Designing a minibinder against a DUF5053 domain-containing protein

The binder covered a largely helical surface of this Bacteroidaceae protein, where nonpolar side chains lay among lysines and arginines. All structures and changes in binding described here were predicted by computation, not measured.

Target sequence: MKLEVKELIDLYVANIPNTKTEEGRKESDRLLAEAMALTITPEEKKEAGAYMREAMRNRNKKRTDVDTRTMLDEIKSAVSMAYIAENYFGKGRAWMNQRINNTVVNGKPTAFTNEELKILADSLGDIGNRLIALSRSIHRSL

Starting binder, 73 residues: MKKKKKKKKEEKIKELEKEVKKLVKKAKESGDPLVLDFQLPKLMNEFGVPPEDYDEIFEILYDLADEEFKEEQ

Predicted complex (target, then binder):
């Protein structure tokens, strides 16, 4: 498998949330078409197909190895986890607390998946940008 | 609203399953399985699969494709 094909598959997977829009779907189709065009030999095709399946399934991989409780502890008194759950995940506080703390539900530990960790990171980035903008706005009103 | 959304998803999955069977037949005839592996995600985009359903529908379609490919008769 060529490095360019691996990169295109990784970009395809990262673009999945954007497929809500026509522009996002077109970019997804472009990435797949380009990856196919660069994959020539039977061995390359077999390897690229296996990587595509693994990359897609990796989105659902539960990350019990990531200590989100410790990571979020610094900000939990300043940033509402319930707000993030509702506004970025469409979930409730209980759902969020379960994943943060790796709570056992129905005999299985919960954890954020790789995709959910990306959403969490992006939400914190978005909130941070809004805090910066508000700080600047208040300074201008002095 | 949830019952209506669930019915739409099931109908979409059934339509996608029909298309997967066509793709598997085409891939077997051409000897190019790469068409199958990249066309499944493309079909999902064409059918307007919401991002929140992607992982569930992906598993269903790839499992079906694997079964269809193993069918040697």
């Amino acid at each position: 498998m060529k490095l360019e094909v691996k990169e295109l598959i990784d970009l395809y997977v990262a673009n999945i949330p954007n497929t809500k829009t026509e522009e996002g779907r077109k970019e997804s189709d472009r990435l797949l078409a380009e990856a196919m065009a660069l994959t020539i030999t039977p061995e390359e095709k077999k390897e690229a197909g296996a990587y595509m399946r693994e990359a897609m399934r990796n989105r659902n991989k539960k990350r019990t190895d990531v200590d989100t409780r410790t990571m979020l502890d610094e900000i939990k008194s300043a940033v509402s986890m319930a707000y993030i759950a509702e506004n970025y995940f469409g979930k409730g506080r209980a759902w969020m607390n379960q994943r943060i703390n790796n709570t056992v539900v129905n005999g299985k530990p919960t954890a954020f998946t790789n995709e959910e960790l990306k959403i969490l990171a992006d939400s914190l980035g978005d909130i941070g940008n809004r805090l910066i903008a508000l700080s600047r706005s208040i300074h201008r009103s002095l | 609203m949830k019952k209506k959304k669930k019915k739409k998803k099931e109908e979409k999955i059934k339509e996608l399953e029909k298309e997967v069977k066509k793709l598997v037949k085409k891939a077997k005839e051409s000897g190019d399985p790469l068409v199958l592996d990249f066309q499944l995600p493309k079909l999902m985009n064409e059918f307007g699969v919401p991002p929140e359903d992607y992982d569930e529908i992906f598993e269903i379609l790839y499992d079906l494709a694997d079964e269809e490919f193993k069918e040697e008769q």

At the start, the binder's second helix set Phe38 against target Ile9, Ala35, Met36 and Met52, while its third helix ran along target Ile16, Met56 and nearby arginines. Each trial was compared with the best design so far, called the working design. Residues belong to the binder unless labelled as the target's.

1. Pro41→Ala, Asn45→Tyr and Tyr54→Met together lowered computed binding. Position 41 moved from target Tyr12 and Leu32 to target Met52 and Met56, and Tyr45 found no lasting partner. Met54 gave up the tyrosine's packing against target Ile16 and Met56, a plausible cost, though not one tested alone.

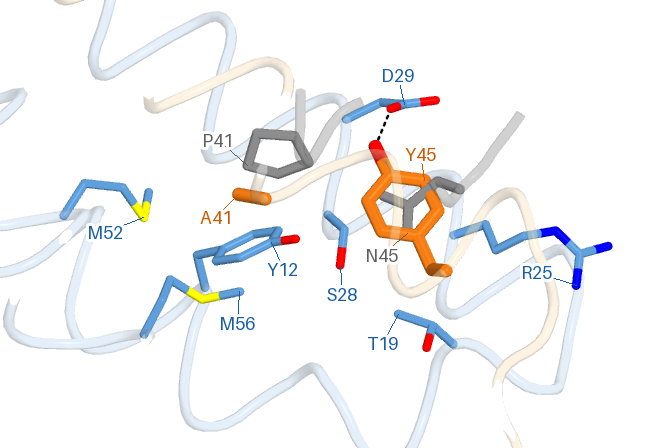
Asn45→Tyr and Pro41→Ala near target Tyr12, Arg25, Met52 and Met56, with old side chains gray, new ones orange and target residues blue. Here and below, any dashes link polar atoms that lie close in one sampled model; a bond that most other predictions lack is treated as absent in the text.

2. With Asp37→Pro and Gly48→Arg, computed binding went up, and this became the working design. Asp37 had paired with target Arg53; proline instead lay against target Ala48, Gly49 and Met52, a nonpolar patch that may suit its compact ring. Arg48 gained contact with target Arg25 despite their like charges.

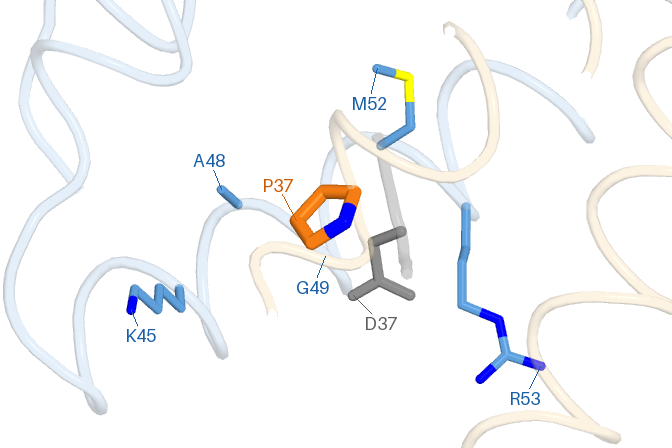
Asp37→Pro beside target Ala48, Gly49, Met52 and Arg53.

3. Phe38→Tyr, Arg48→Phe and Pro51→Thr sent computed binding down. Tyr38 hydrogen-bonded to target Thr39 but lost the phenylalanine's contacts with target Ile9, Leu32 and Ala48, suggesting that a hydroxyl fitted this pocket poorly. Phe48 still met target Arg25, while Thr51 kept target Pro17 but let go of target Ile16, Lys20 and Arg59.

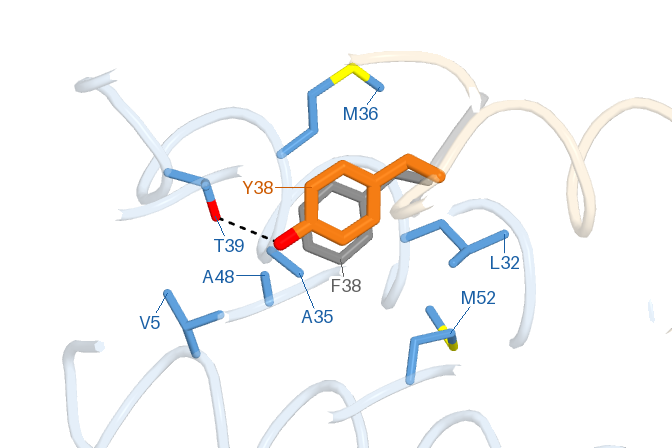
Phe38→Tyr among target Leu32, Met36, Thr39 and Met52.

4. After Pro41→Arg and Tyr62→Glu, computed binding fell sharply. The binder took a different pose, with Arg41 leaving target Tyr12 and Leu32 for target Arg25 and a salt bridge to target Asp29. Position 62 moved from target Arg53 to target Met56. The long, charged arginine may not have fitted where proline had sat.

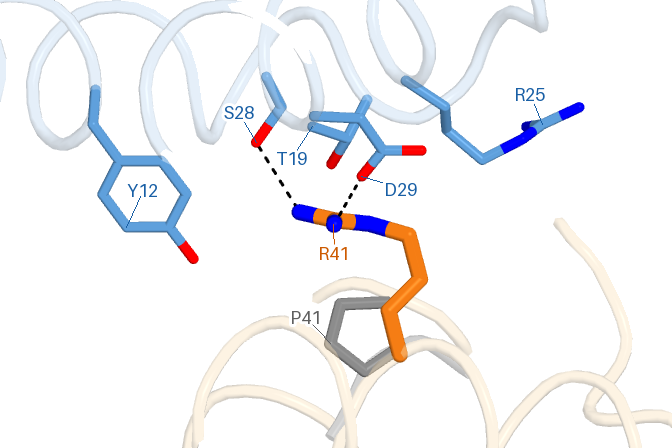
Pro41→Arg near target Tyr12, Arg25 and Asp29, with the old binder laid onto the new pose.

5. Leu34→Phe with Val35→Ala left computed binding about the same, and neither was kept. Phe34 reached target Pro42, Lys45 and Lys46, where leucine had only grazed the first lysine. Ala35 lost most of valine's packing against target Met36 and Lys45, so gain and loss may have cancelled.

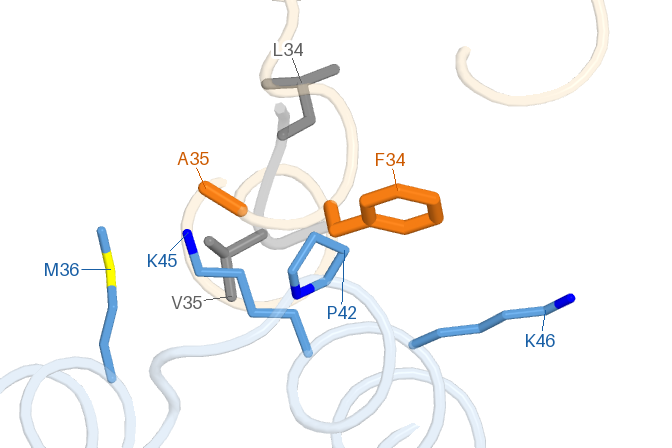
Leu34→Phe and Val35→Ala near target Met36, Pro42, Lys45 and Lys46, with the old binder laid onto the new pose.

6. Phe38→Asn and Asp55→Leu brought a large drop in computed binding. Of the pocket around Phe38, the small polar asparagine touched only target Met36, and the pose shifted. Leu55 traded a hydrogen bond to target Asn60 for packing against target Met56, Arg57 and Asn60. The emptied pocket seemed the likelier cause.

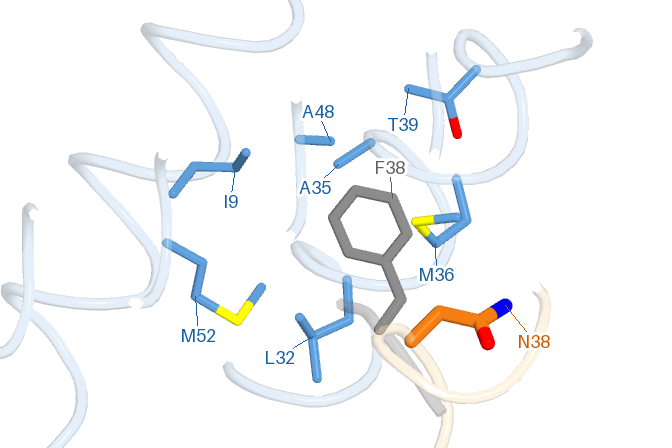
Phe38→Asn among target Ile9, Leu32, Met36 and Met52.

7. With Phe38→Ala, Pro41→Val and Pro51→His, computed binding went down steeply. The binder could not be placed reliably, so no new contacts could be read. All three original residues had packed against the target, and their separate contributions remained unknown.

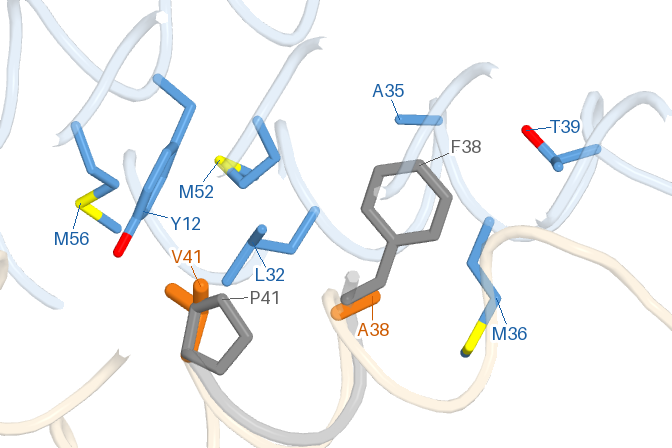
Phe38→Ala and Pro41→Val near target Tyr12, Leu32 and Met52, with the variant laid onto the earlier design's pose.

8. Arg48→Lys, Glu59→Trp and Tyr62→Trp reduced computed binding. In an altered pose, the tryptophans spread over target Met56 and its neighbours, while Lys48 lost touch with target Arg25. Glu59's salt bridges to target Arg53 and Arg57 were gone, and aromatic bulk apparently did not make up for the losses.

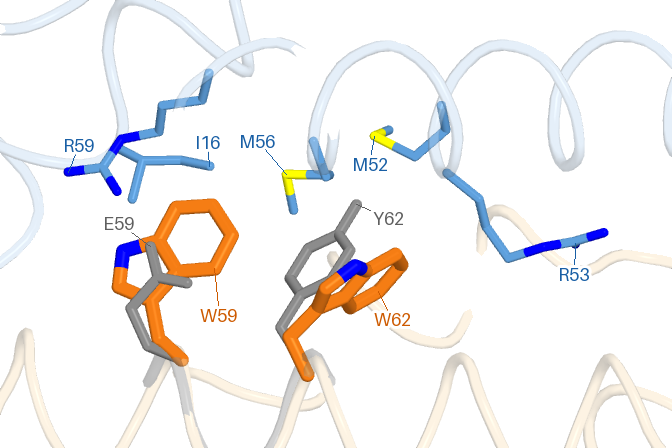
Glu59→Trp and Tyr62→Trp near target Ile16, Arg53 and Met56, with the old binder laid onto the new pose.

9. Under Pro33→Glu, Phe38→Val and Glu59→Tyr, computed binding dropped a long way. Val38 retained only target Leu32 and Met36, probably being too short to fill the pocket. Tyr59 replaced the salt bridges with hydrogen bonds to the backbone of target Arg53 and Arg57. Position 33 stayed at the fringe.

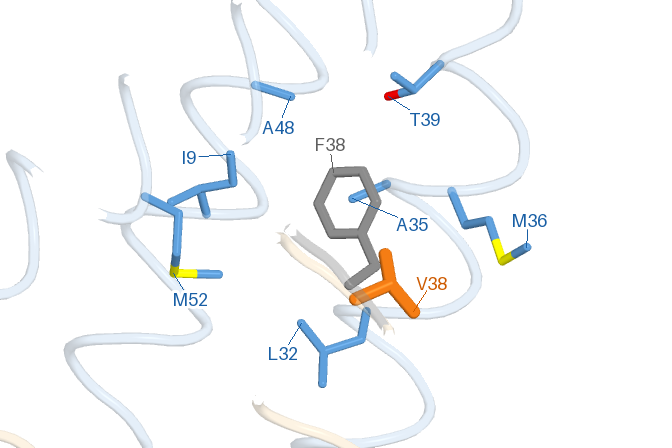
Phe38→Val among target Ile9, Leu32, Met36 and Met52.

10. Val35→Glu, Phe38→Val and Asp66→Val took computed binding down. Glu35 formed a salt bridge with target Lys45 but lost target Met36, and position 66 gave up a faint contact with target Arg53. Val38 again reached only target Leu32 and Met36, strengthening the case that the pocket needed a longer side chain.

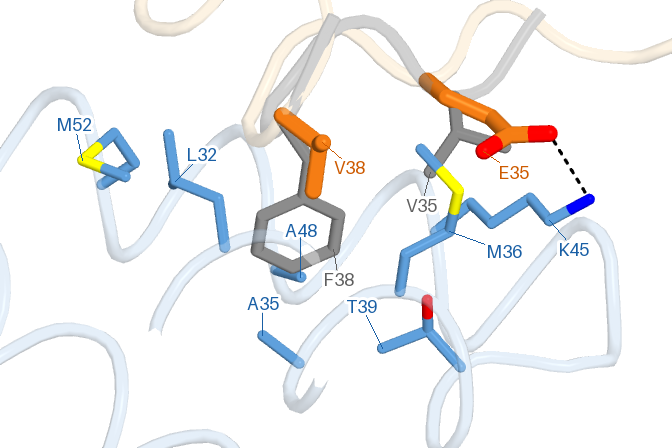
Phe38→Val and Val35→Glu near target Leu32, Met36 and Lys45.

11. Following Pro37→Leu and Gln39→Met, computed binding declined. Leu37 kept target Gly49 but lost target Ala48 and Met52, and neighbouring Phe38 slipped from target Ile9 and Ala48. Met39 lost glutamine's light touch on target Met36. Proline may have let this stretch of helix sit closer than leucine could.

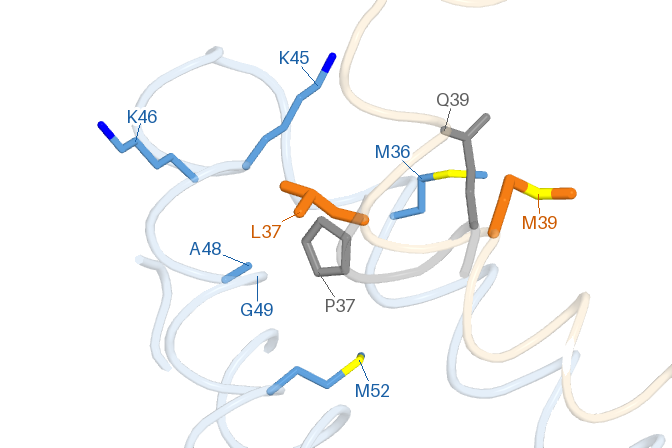
Pro37→Leu and Gln39→Met near target Met36, Ala48, Gly49 and Met52.

12. Pro41→Trp and Pro51→Ile cut computed binding heavily. Trp41 kept target Tyr12 and Leu32 and added a hydrogen bond to the tyrosine. Ile51 preserved the proline's packing but lost a backbone hydrogen bond to target Arg59. Pro37 and Phe38 also lost some contact, but these changes hardly explained so large a fall.

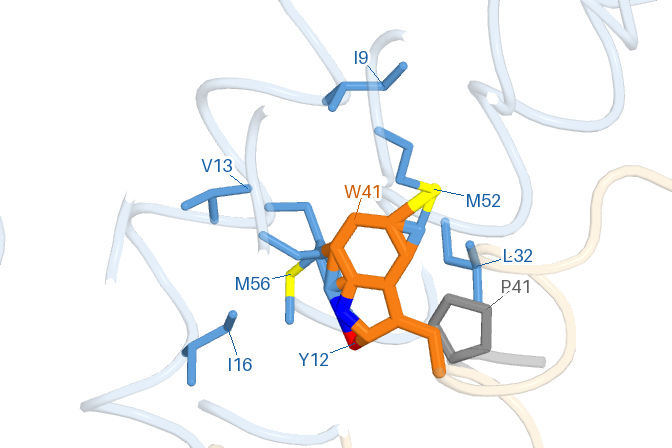
Pro41→Trp among target Tyr12, Ile16, Leu32 and Met52.

13. Leu34→Gly, Pro41→Gly and Arg48→Gln raised computed binding, and all three entered the working design. Gly34, like leucine, only brushed target Lys45, and Gly41 had less contact with target Tyr12 and Leu32 than proline. Gln48 stayed against target Arg25 without the like charge, and Asp32 regained a salt bridge to target Lys45. Relief of repulsion or crowding may have helped.

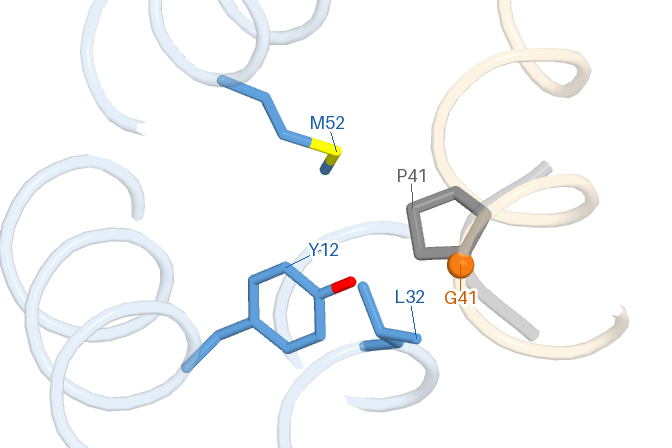
Pro41→Gly beside target Tyr12, Leu32 and Met52.

14. With Val35→Leu, Phe38→Leu and Asn45→Thr, computed binding rose, giving a new working design. Leu35 added target Thr39 to valine's contacts, and Leu38 gave up target Ala35 but reached target Ile9, so the pocket evidently did not require a ring. Thr45 stayed on target Arg25 without asparagine's hydrogen bonds to target Ser28 and Asp29. Nearby, Lys42 paired with target Asp29, and the Gly41 backbone hydrogen-bonded to target Tyr12.

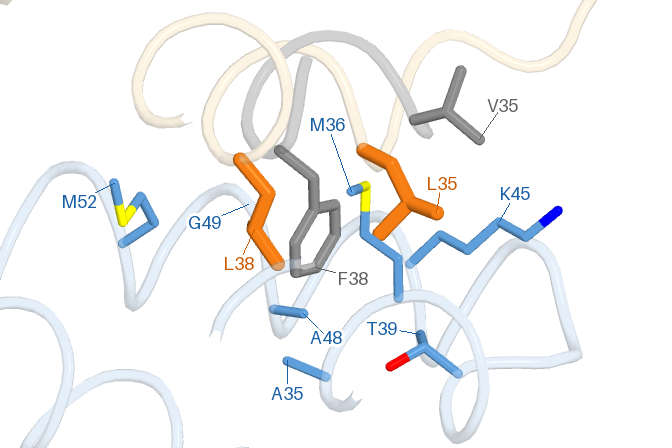
Phe38→Leu and Val35→Leu near target Met36, Thr39, Lys45 and Met52.

15. Met1→Gln, Glu17→Lys and Gln39→Phe made no clear difference to computed binding and were set aside. Positions 1 and 17 had no lasting target contact before or after. Phe39 packed against target Met36 more than glutamine had, perhaps offset by small losses at Leu35, Leu38 and Gly41.

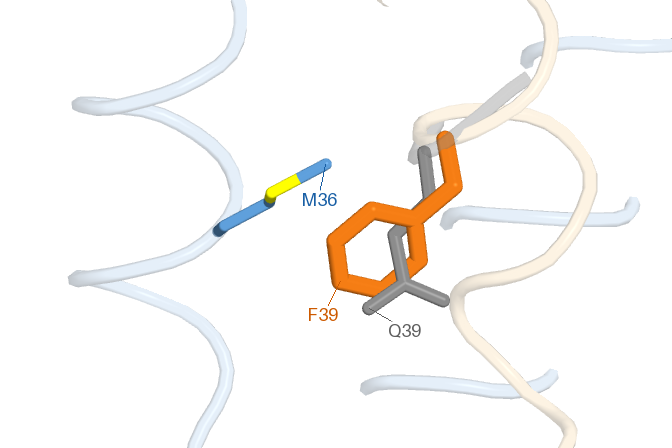
Gln39→Phe beside target Met36.

16. After Gly34→Trp, Leu35→Met and Leu38→Phe, computed binding held level, so the working design stood. Trp34 lay along target Lys45 and Lys46, Met35 matched leucine's contacts, and Phe38 added target Ala35. The Gly41 hydrogen bond and Lys42 salt bridge disappeared, possibly balancing the extra packing.

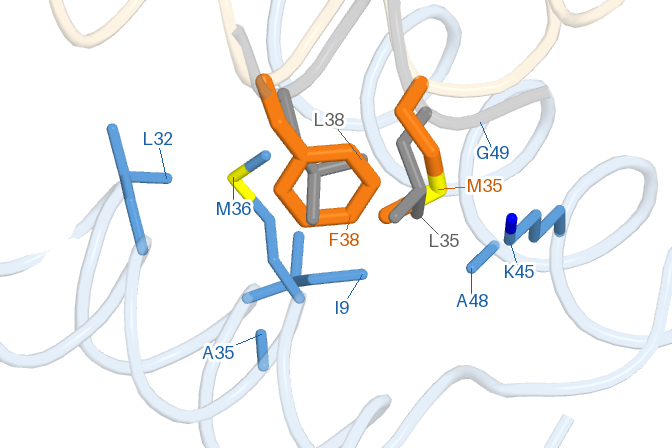
Leu38→Phe and Leu35→Met near target Ile9, Ala35, Met36 and Lys45.

17. Leu35→Gln, Gly41→Tyr and Gln48→Phe pushed computed binding down. Gln35 hydrogen-bonded to the backbone of target Met36 but lost target Thr39, while Phe48 remained on target Arg25. Tyr41 gave up the backbone bond to target Tyr12 and lay on target Met52 and Met56, possibly displacing Pro37, which lost target Met52.

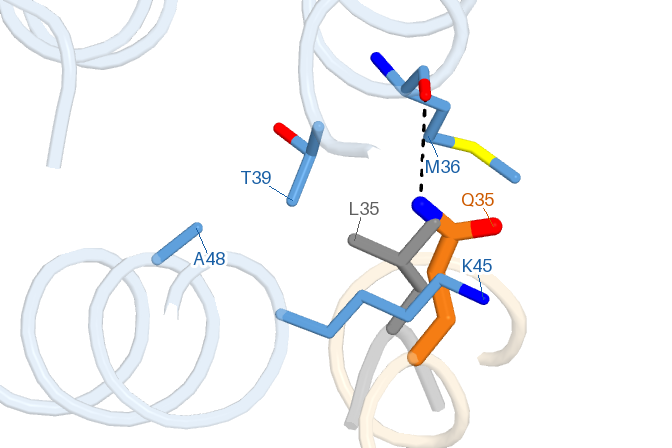
Leu35→Gln near target Met36, Thr39 and Lys45.

The best design came from trial 14, with a confidently modelled interface and computed binding far above that of the start. It carried Leu34→Gly, Val35→Leu, Asp37→Pro, Phe38→Leu, Pro41→Gly, Asn45→Thr and Gly48→Gln.

Final binder: MKKKKKKKKEEKIKELEKEVKKLVKKAKESGDPGLLPLQLGKLMTEFQVPPEDYDEIFEILYDLADEEFKEEQ

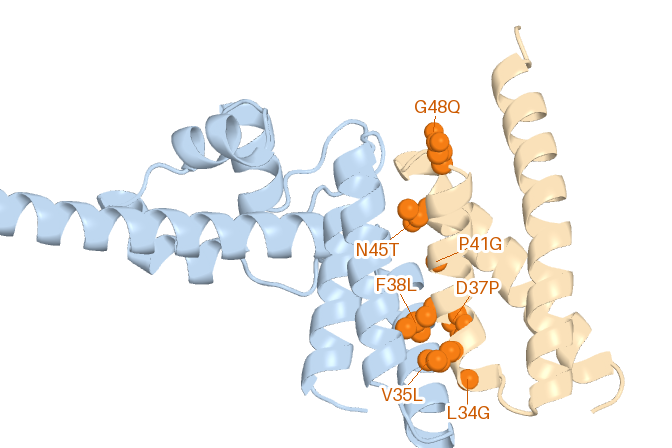
The final complex, with the target pale blue, the binder pale orange and side chains that differ from the start as orange spheres.

Because substitutions always came in groups, the preferences at single positions are inferences. Above all, the predictions favored leucine or phenylalanine at binder position 38, filling the pocket of target Ile9, Leu32, Met36, Ala48 and Met52. Around it they favored leucine or methionine at 35, proline at 37 and glycine at 41, close to target Tyr12. Neutral Thr45 and Gln48 suited target Arg25, while Asp32 and Lys42 matched the charges of target Lys45 and Asp29.

On the third helix, the predictions favored keeping Pro51, Tyr54 and Tyr62, with the acids Asp55 and Glu59 facing target arginines; Phe58 also packed there but was never varied. They disfavored short or polar side chains at 38, polar ones at 35 and bulky ones at 41, and showed no net gain from aromatic rings at 34 or 39.